# Reading a Binder Against DhaM, One Mutant at a Time

The target is DhaM, the dihydroxyacetone kinase phosphoryl donor subunit from *Macrococcus armenti*.

Target sequence: MEILIVSHSEDVAKGTKVLLEQMAKDVVVKTTGGINGEIGTSIDDIIEMFDSVEGEAICFYDIGSSKMNIEMALEMNDYSNIHIAHYPVLEGAFLASVESILGKNTDEIFESLAQNFKEKIK

Starting binder sequence: GRSEEEEELLRAIRVLARFARMIMRRMPEIEARLDEMSDEEIREILRGFREEFLRENPGASERLRRLFDLFASVLAKRLIELAERRRAARQ

In silico complex, binder last:
Amino acid sequence: MEILIVSHSEDVAKGTKVLLEQMAKDVVVKTTGGINGEIGTSIDDIIEMFDSVEGEAICFYDIGSSKMNIEMALEMNDYSNIHIAHYPVLEGAFLASVESILGKNTDEIFESLAQNFKEKIK
Amino acid sequence: GRSEEEEELLRAIRVLARFARMIMRRMPEIEARLDEMSDEEIREILRGFREEFLRENPGASERLRRLFDLFASVLAKRLIELAERRRAARQ
């Protein structure tokens, strides 16, 4: 199972990946963020990342514009194996990463997210 | 230009990365003794890390404190589960 990070900032995406890999050894984290060193997200880069996923994935995002681009990518192709998590990017991706290396499936991880955060992000 | 959200996230990442390095440096000792530890002893170690975090970050925002508390809670659950797996495997 893979953890995906979509951020309007390349530094946030890469920094989150490094943090997750440091705390959850063997976790597979893929990231996309930024456009030519500037703030933004690229639908084409999101699609490229989604196409690379092997098996199931949980996708986190940092802000509404990143979420919108994910939703547009999902409308352009069938990614039934990619589950979008509406939880804070750092907190949610960390919990998912740890539970993934413990062998939990996507349903179990989403149950843990719902229990830990009470409410989804807007 | 940078948004306030990017700056807040980058600041949190830097603080959590420093904390993660501290924990990972100590993790081999904790894991080596895990079979001898009760759940309460595991939680007490994490409370000690929390106290160290707060000392190093006296101006920590409420969000950063909640991030750390979540981080510590998830780590405690992991360590308790690992201890249970090791006990079960010792038949």

Every structure and every verdict below is computed, a prediction of how good the interface looks, and no experiment stands behind any of it.

## 1. Positions 2, 9 and 10

Real talk, is changing R to Q at position 2, L to I at position 9 and L to V at position 10 bad news for binding? Yes, predicted binding suffers badly against the reference, which for now is the starting design. In that reference, binder R2 sits in the loop before helix 1 and forms a salt bridge with target D11. L9 and L10, on helix 1, cover target V12, with L9 also reaching V89 and L90. In the mutant, none of the three new side chains is placed reliably. Q carries no charge, so it cannot replace the salt bridge, which may be part of the loss. The three substitutions cannot be separated, and the reference stays.

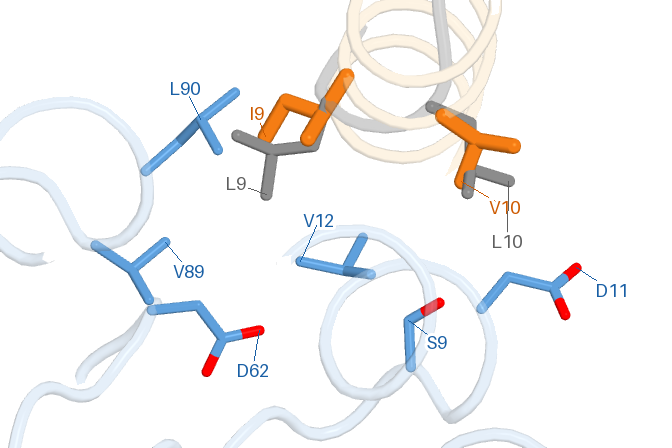
L9I and L10V on the binder, with the old side chains in gray, the new ones in orange and target residues including D11, V12, V89 and L90 in blue. Throughout, dashed lines are the polar contacts of just the one model drawn; the text counts only contacts that most of the models share.

## 2. Positions 6, 24 and 71

Would a mutant with E to K at position 6, M to Y at position 24 and F to A at position 71 hurt the binder's grip on the target? Yes, it is predicted to weaken binding. E6, on helix 1, hydrogen-bonds to target S9 but lies near the like-charged D11; K6 still touches S9, without that bond. M24, further along helix 1, rests on target M23, and Y24 finds no lasting partner. F71, on helix 3, spans target M23 and F94, while A71 keeps only F94. The salt bridge from R2 to D11 also disappears. Alanine is much smaller than phenylalanine, so lost hydrophobic contact probably contributes, though the blame is shared. The reference is unchanged.

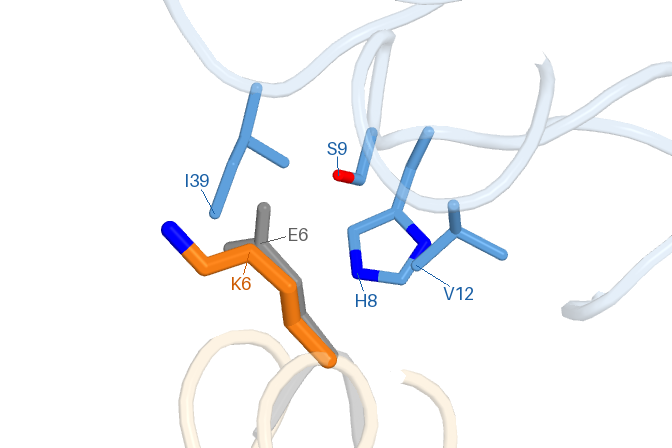
E6K on the binder, shown with target residues H8, S9, V12 and I39.

## 3. Position 12

After A to G at position 12, does the binder bind the target more or less avidly? Less avidly, the prediction says. A12 lies on helix 1 and makes only slight contact with target L90; G12 makes no steady contact at all. That is a small loss at the surface, so the cause may lie partly in the binder itself: glycine is more flexible than alanine and tends to loosen a helix. This substitution stands alone, so the drop belongs to it. The reference keeps A12.

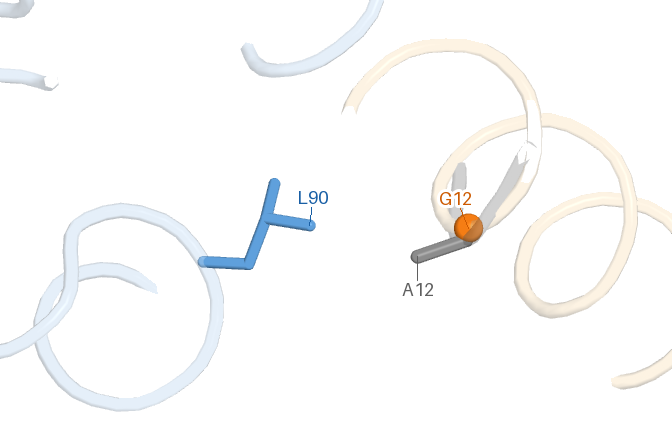
A12G on the binder, shown with target residue L90.

## 4. Positions 6, 10 and 20

Following E to V at position 6, L to M at position 10 and A to K at position 20, how does the binder compare with the reference in its binding to the target? It is predicted to bind far worse. All three positions are on helix 1. In the reference, E6 bonds to target S9, L10 covers D11 and V12, and the small A20 sits against M23. None of the replacements is positioned with any certainty. Valine cannot make the side-chain hydrogen bond that glutamate offers, and lysine brings a long charged chain to a spot beside a hydrophobic methionine; either could matter, but the group gives no way to tell. The reference is retained.

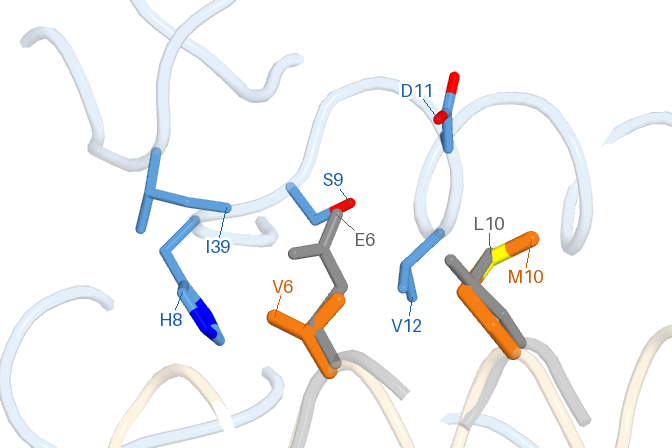
E6V and L10M on the binder, shown with target residues including S9, D11, V12 and I39.

## 5. Positions 10, 71 and 74

Does the mutant with L to F at position 10, F to Y at position 71 and V to L at position 74 lose affinity for the target? Yes, much of the predicted affinity is lost. L10 faces target D11 and V12 from helix 1. On helix 3, F71 lies against M23 and F94, and V74 against F94 and V98. The new side chains are similar in character, yet the model cannot settle any of them on the target. Two of the three are bulkier, so crowding is a possible reason, but without dependable contacts it remains a guess. The reference carries on as before.

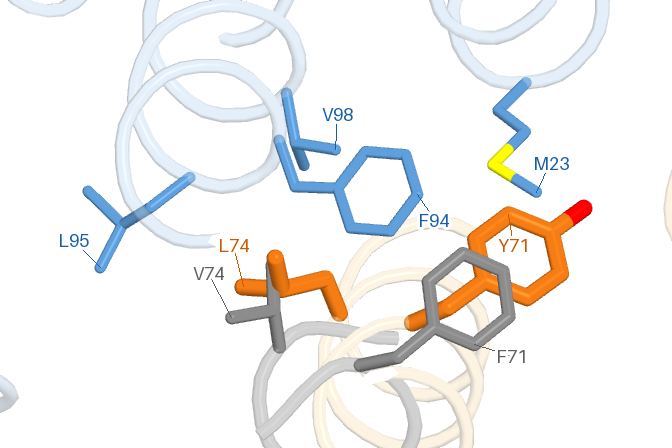
F71Y and V74L on the binder, shown with target residues M23, F94, L95 and V98.

## 6. Position 70

Real talk, is L to K at position 70 bad news for binding? Yes, predicted binding falls sharply. L70 sits on helix 3 and touches target E91 and N116. A lysine might be expected to welcome the negative charge of E91, but the model gives K70 no dependable placement there. The likely lesson is that this spot values a hydrophobic side chain more than a charge partner. Only one residue changes, so the result is specific to it. The reference keeps L70.

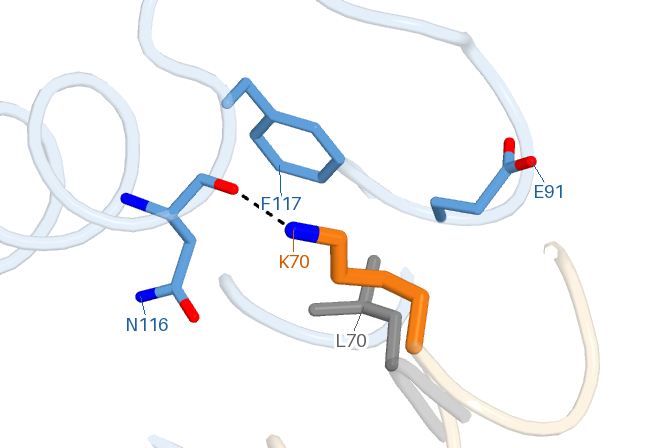
L70K on the binder, shown with target residues E91, N116 and F117.

## 7. Position 17

Would A to T at position 17 hurt the binder's grip on the target? No, it is predicted to improve it. Position 17 is on helix 1, and both the old alanine and the new threonine only graze target L19 and Q22. Elsewhere, L70 gains contact with F94 while R78 loses L102. These contacts do not clearly explain the gain, so it is best taken as a modelled result without a firm cause. The substitution is carried forward, and the reference now has T17.

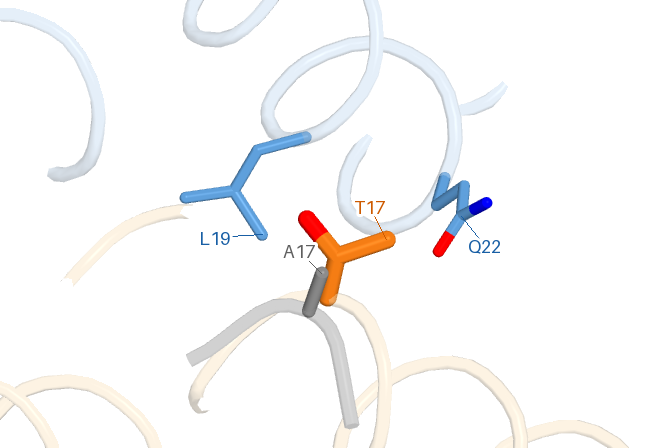
A17T on the binder, shown with target residues L19 and Q22.

## 8. Positions 6, 9 and 63

After E to Y at position 6, L to P at position 9 and R to H at position 63, does the binder bind the target more or less avidly? Less avidly, by the model's reckoning. Y6 actually gathers more partners than E6 did: target H8, S9, V12 and I39, plus a hydrogen bond to D62. Meanwhile P9 keeps only a light touch on V12, giving up V89 and L90, and H63, on helix 3, loses R63's salt bridge with E91. R2's salt bridge with D11 goes too. Proline fits poorly inside a helix, so it is a plausible contributor, though not an isolated one. The reference with T17 stands.

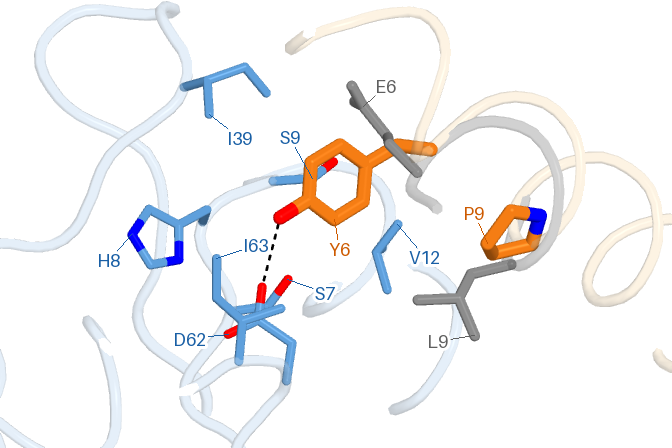
E6Y and L9P on the binder, shown with target residues including H8, S9, V12, I39 and D62.

## 9. Positions 20, 63 and 71

Following A to H at position 20, R to K at position 63 and F to L at position 71, how does the binder compare with the reference in its binding to the target? It is predicted to bind far worse. Yet many local contacts survive. H20 still meets target M23 and adds Q22, including a hydrogen bond to its backbone. K63 stays against E91 but without the salt bridge, and L71 still reaches M23 and F94. L70 loses its contact with E91. These changes look too modest to explain so large a fall, and the cause stays open. The reference does not move.

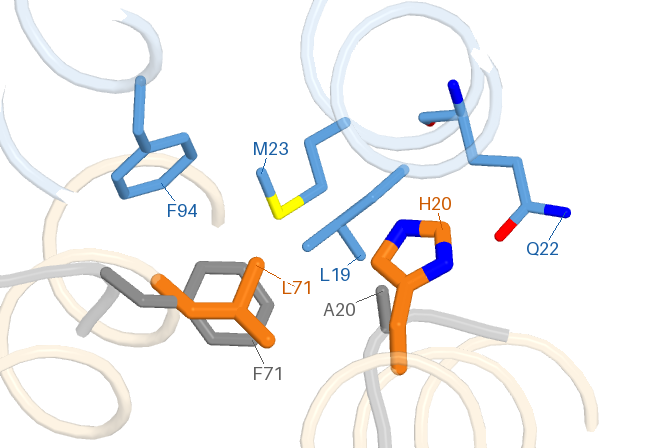
A20H and F71L on the binder, shown with target residues L19, Q22, M23 and F94.

## 10. Positions 70, 71 and 74

Does the mutant with L to I at position 70, F to V at position 71 and V to F at position 74 lose affinity for the target? Yes, predicted affinity is lost. All three residues line helix 3. L70 touches target E91 and F94, whereas I70 touches F117 instead. V71 keeps F94 but no longer reaches M23, and F74 keeps V98 but leaves F94. The hydrogen bond from S3 to H8 is also gone. With less contact around F94, the hydrophobic patch is probably less well covered, though no single substitution can be singled out. The reference remains the same.

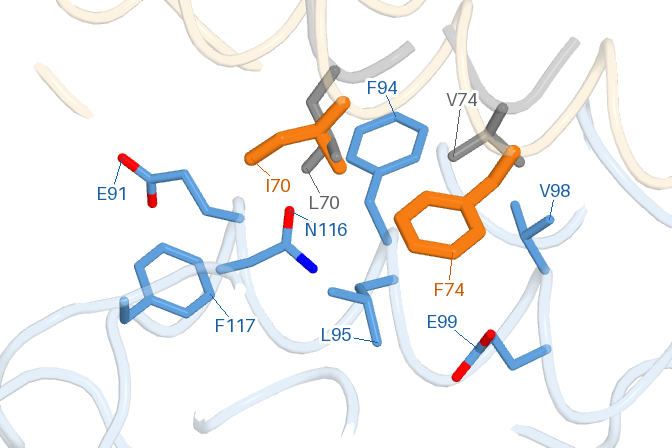
L70I and V74F on the binder, shown with target residues including E91, F94, V98 and F117.

## 11. Positions 9, 13 and 70

Real talk, is changing L to M at position 9, I to L at position 13 and L to F at position 70 bad news for binding? No, good news: predicted binding rises by a large margin. On helix 1, M9 keeps target V12 but drops V89 and L90, while L13 holds the same V12, G15 and L90 that I13 did. On helix 3, F70 trades F94 for L95, N116 and F117 and keeps E91. Its neighbor F71 shifts from M23 toward L19 and L90. The larger, aromatic F70 reaches more of the target, which may help, but the three arrive together. All three are carried forward, joining T17 in the reference.

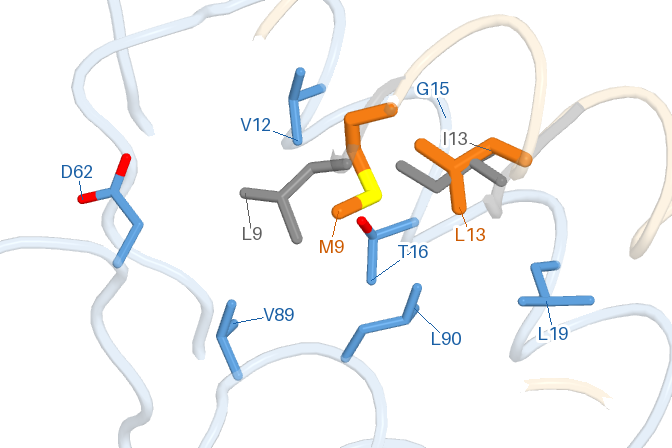
L9M and I13L on the binder, shown with target residues including V12, G15, V89 and L90.

## 12. Positions 70, 74 and 77

Would a mutant with F to L at position 70, V to T at position 74 and K to R at position 77 hurt the binder's grip on the target? Yes, it is predicted to weaken binding severely. L70 regains F94 but gives up L95, N116 and F117. T74 keeps F94 and V98 and loses L95. R77 forms a new salt bridge with target E99, though it also sits near the like-charged K104. Several hydrophobic contacts elsewhere on helix 3 vanish. The new salt bridge apparently does not make up for the lost hydrophobic cover. The reference holds.

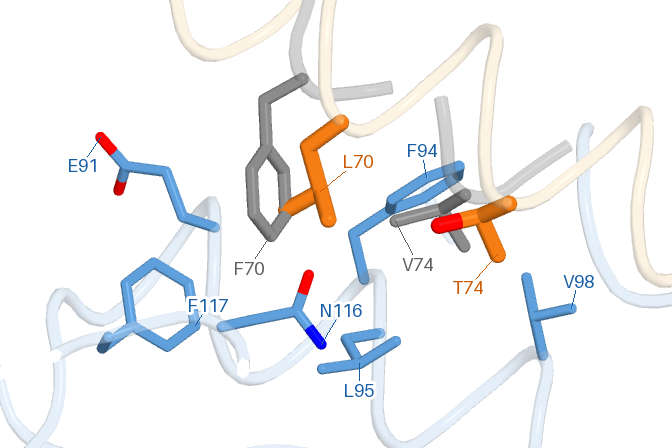
F70L and V74T on the binder, shown with target residues including E91, F94, L95, N116 and F117.

## 13. Position 70

After F to I at position 70, does the binder bind the target more or less avidly? Far less avidly, the model suggests. I70 still touches target E91 and F117, but not L95 or N116. M9 gains L90, while F71 loses L90 and L82 loses L102. Isoleucine is hydrophobic too, so the likely difference is phenylalanine's size and aromatic ring. Here the substitution is alone, so in this reference F70 itself matters. It stays.

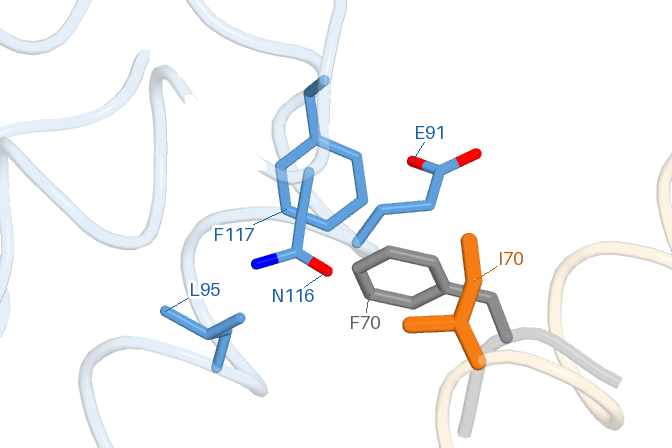
F70I on the binder, shown with target residues E91, L95, N116 and F117.

## 14. Positions 6, 24 and 70

Following E to L at position 6, M to N at position 24 and F to K at position 70, how does the binder compare with the reference in its binding to the target? It is predicted to bind far worse. L6 touches target S9, I39 and D62, without the hydrogen bond E6 makes to S9. N24 swaps M23 for a faint touch on Q22. K70 retains only slight contact with N116. R2 now leans on I63 and loses its salt bridge with D11. A charged lysine is probably a poor stand-in for the aromatic F70, though the other two changes may add to the damage. The reference is kept.

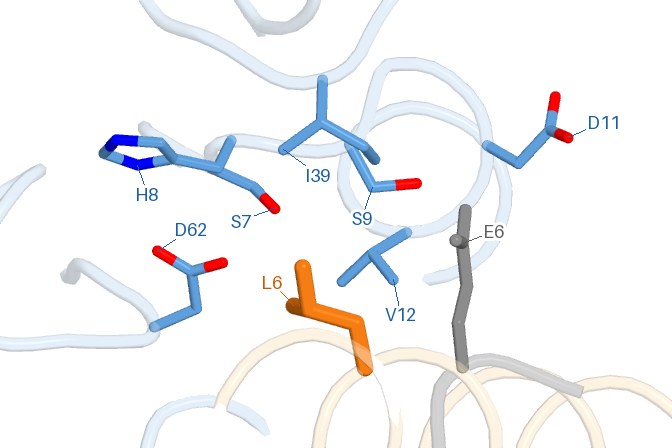
E6L on the binder, shown with target residues including S9, D11, V12, I39 and D62.

## 15. Positions 66, 71 and 78

Does the mutant with R to Y at position 66, F to M at position 71 and R to A at position 78 lose affinity for the target? No, it is predicted to gain affinity. All three sit on helix 3. R66 has no steady partner, while Y66 lies against target E91. M71 keeps L19 and F94 but not L90. A78 keeps L102 yet gives up V98 and the hydrogen bond that R78 makes to the backbone of M23. A20 also picks up Q22. The new contact from Y66 may help offset what is lost, but the credit cannot be divided. All three join the reference.

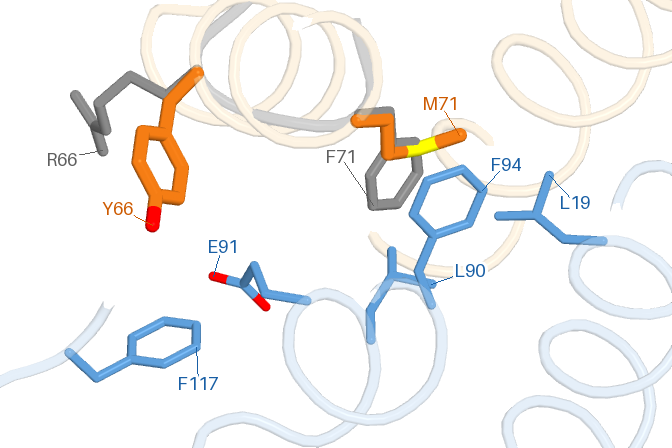
R66Y and F71M on the binder, shown with target residues L19, L90, E91, F94 and F117.

## 16. Position 6

Real talk, is E to M at position 6 bad news for binding? No, it's neutral news: predicted binding is about the same. M6 still touches target S9 and adds I39, but the hydrogen bond to S9 goes, along with the salt bridge between R2 and D11. Y66 gains a hydrogen bond to K120. Removing a negative charge near D11 and adding hydrophobic contact may roughly balance the lost polar links. With no predicted gain, the reference keeps E6.

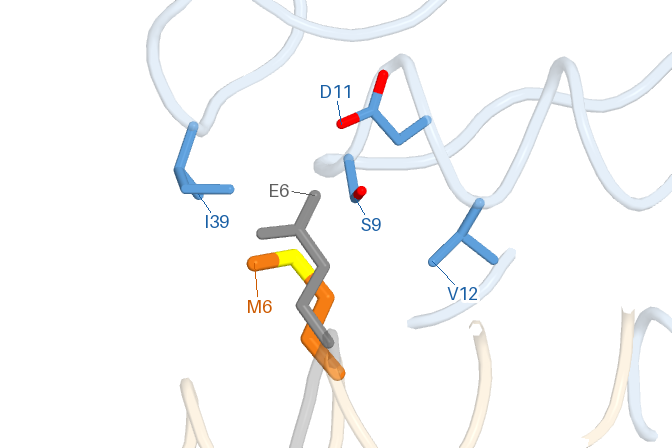
E6M on the binder, shown with target residues S9, D11, V12 and I39.

## The best design and what this target wants

The best design is the reference left standing: the starting binder with L9M, I13L, A17T, R66Y, L70F, F71M and R78A. It is predicted to bind far better than the start.

Final binder sequence: GRSEEEEEMLRALRVLTRFARMIMRRMPEIEARLDEMSDEEIREILRGFREEFLRENPGASERLRYLFDFMASVLAKALIELAERRRAARQ

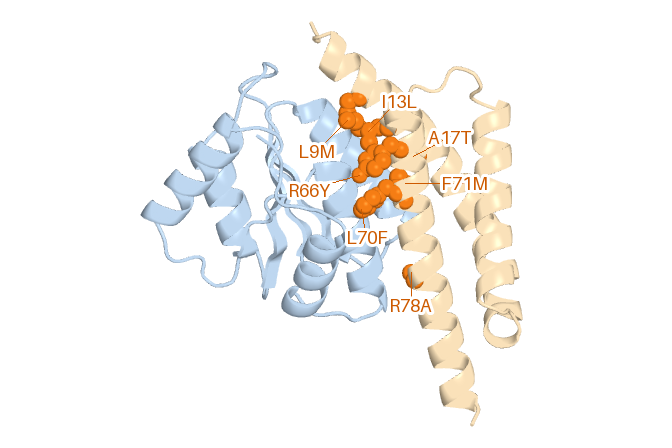
The whole final complex, with the target in pale blue, the binder in pale orange and the side chains that differ from the start as orange spheres.

The predictions favor a binder that lays two helices over the target's hydrophobic surface. Position 70 gives the clearest lesson: it wants a large aromatic side chain beside E91, L95, N116 and F117. Isoleucine alone is predicted to cost a great deal there, and lysine fails alone in the earlier leucine background.

Around it, hydrophobic side chains serve best. M71 faces L19 and F94, and V74 faces F94, L95 and V98; the alternatives tried at 74 all sit in losing groups, so the case for valine is suggestive only. On helix 1, L10, L13 and M9 cover V12. Every change at position 10 comes in a group that loses badly, which makes leucine the cautious choice. Proline at position 9 is best avoided inside the helix.

Small details count too. Position 12 favors alanine over glycine, and position 17 favors threonine over alanine, though the contacts do not show why. Position 6 is more forgiving: glutamate and methionine are predicted to do about equally well.

At the edges, charge pairs suit the target: R2 with D11, and E81 with K104. The R2 pair is absent in several losing mutants, but also in the neutral one, so it looks helpful rather than decisive. What the predictions advise against most plainly is putting a charge at position 70, where the target offers mostly hydrophobic company.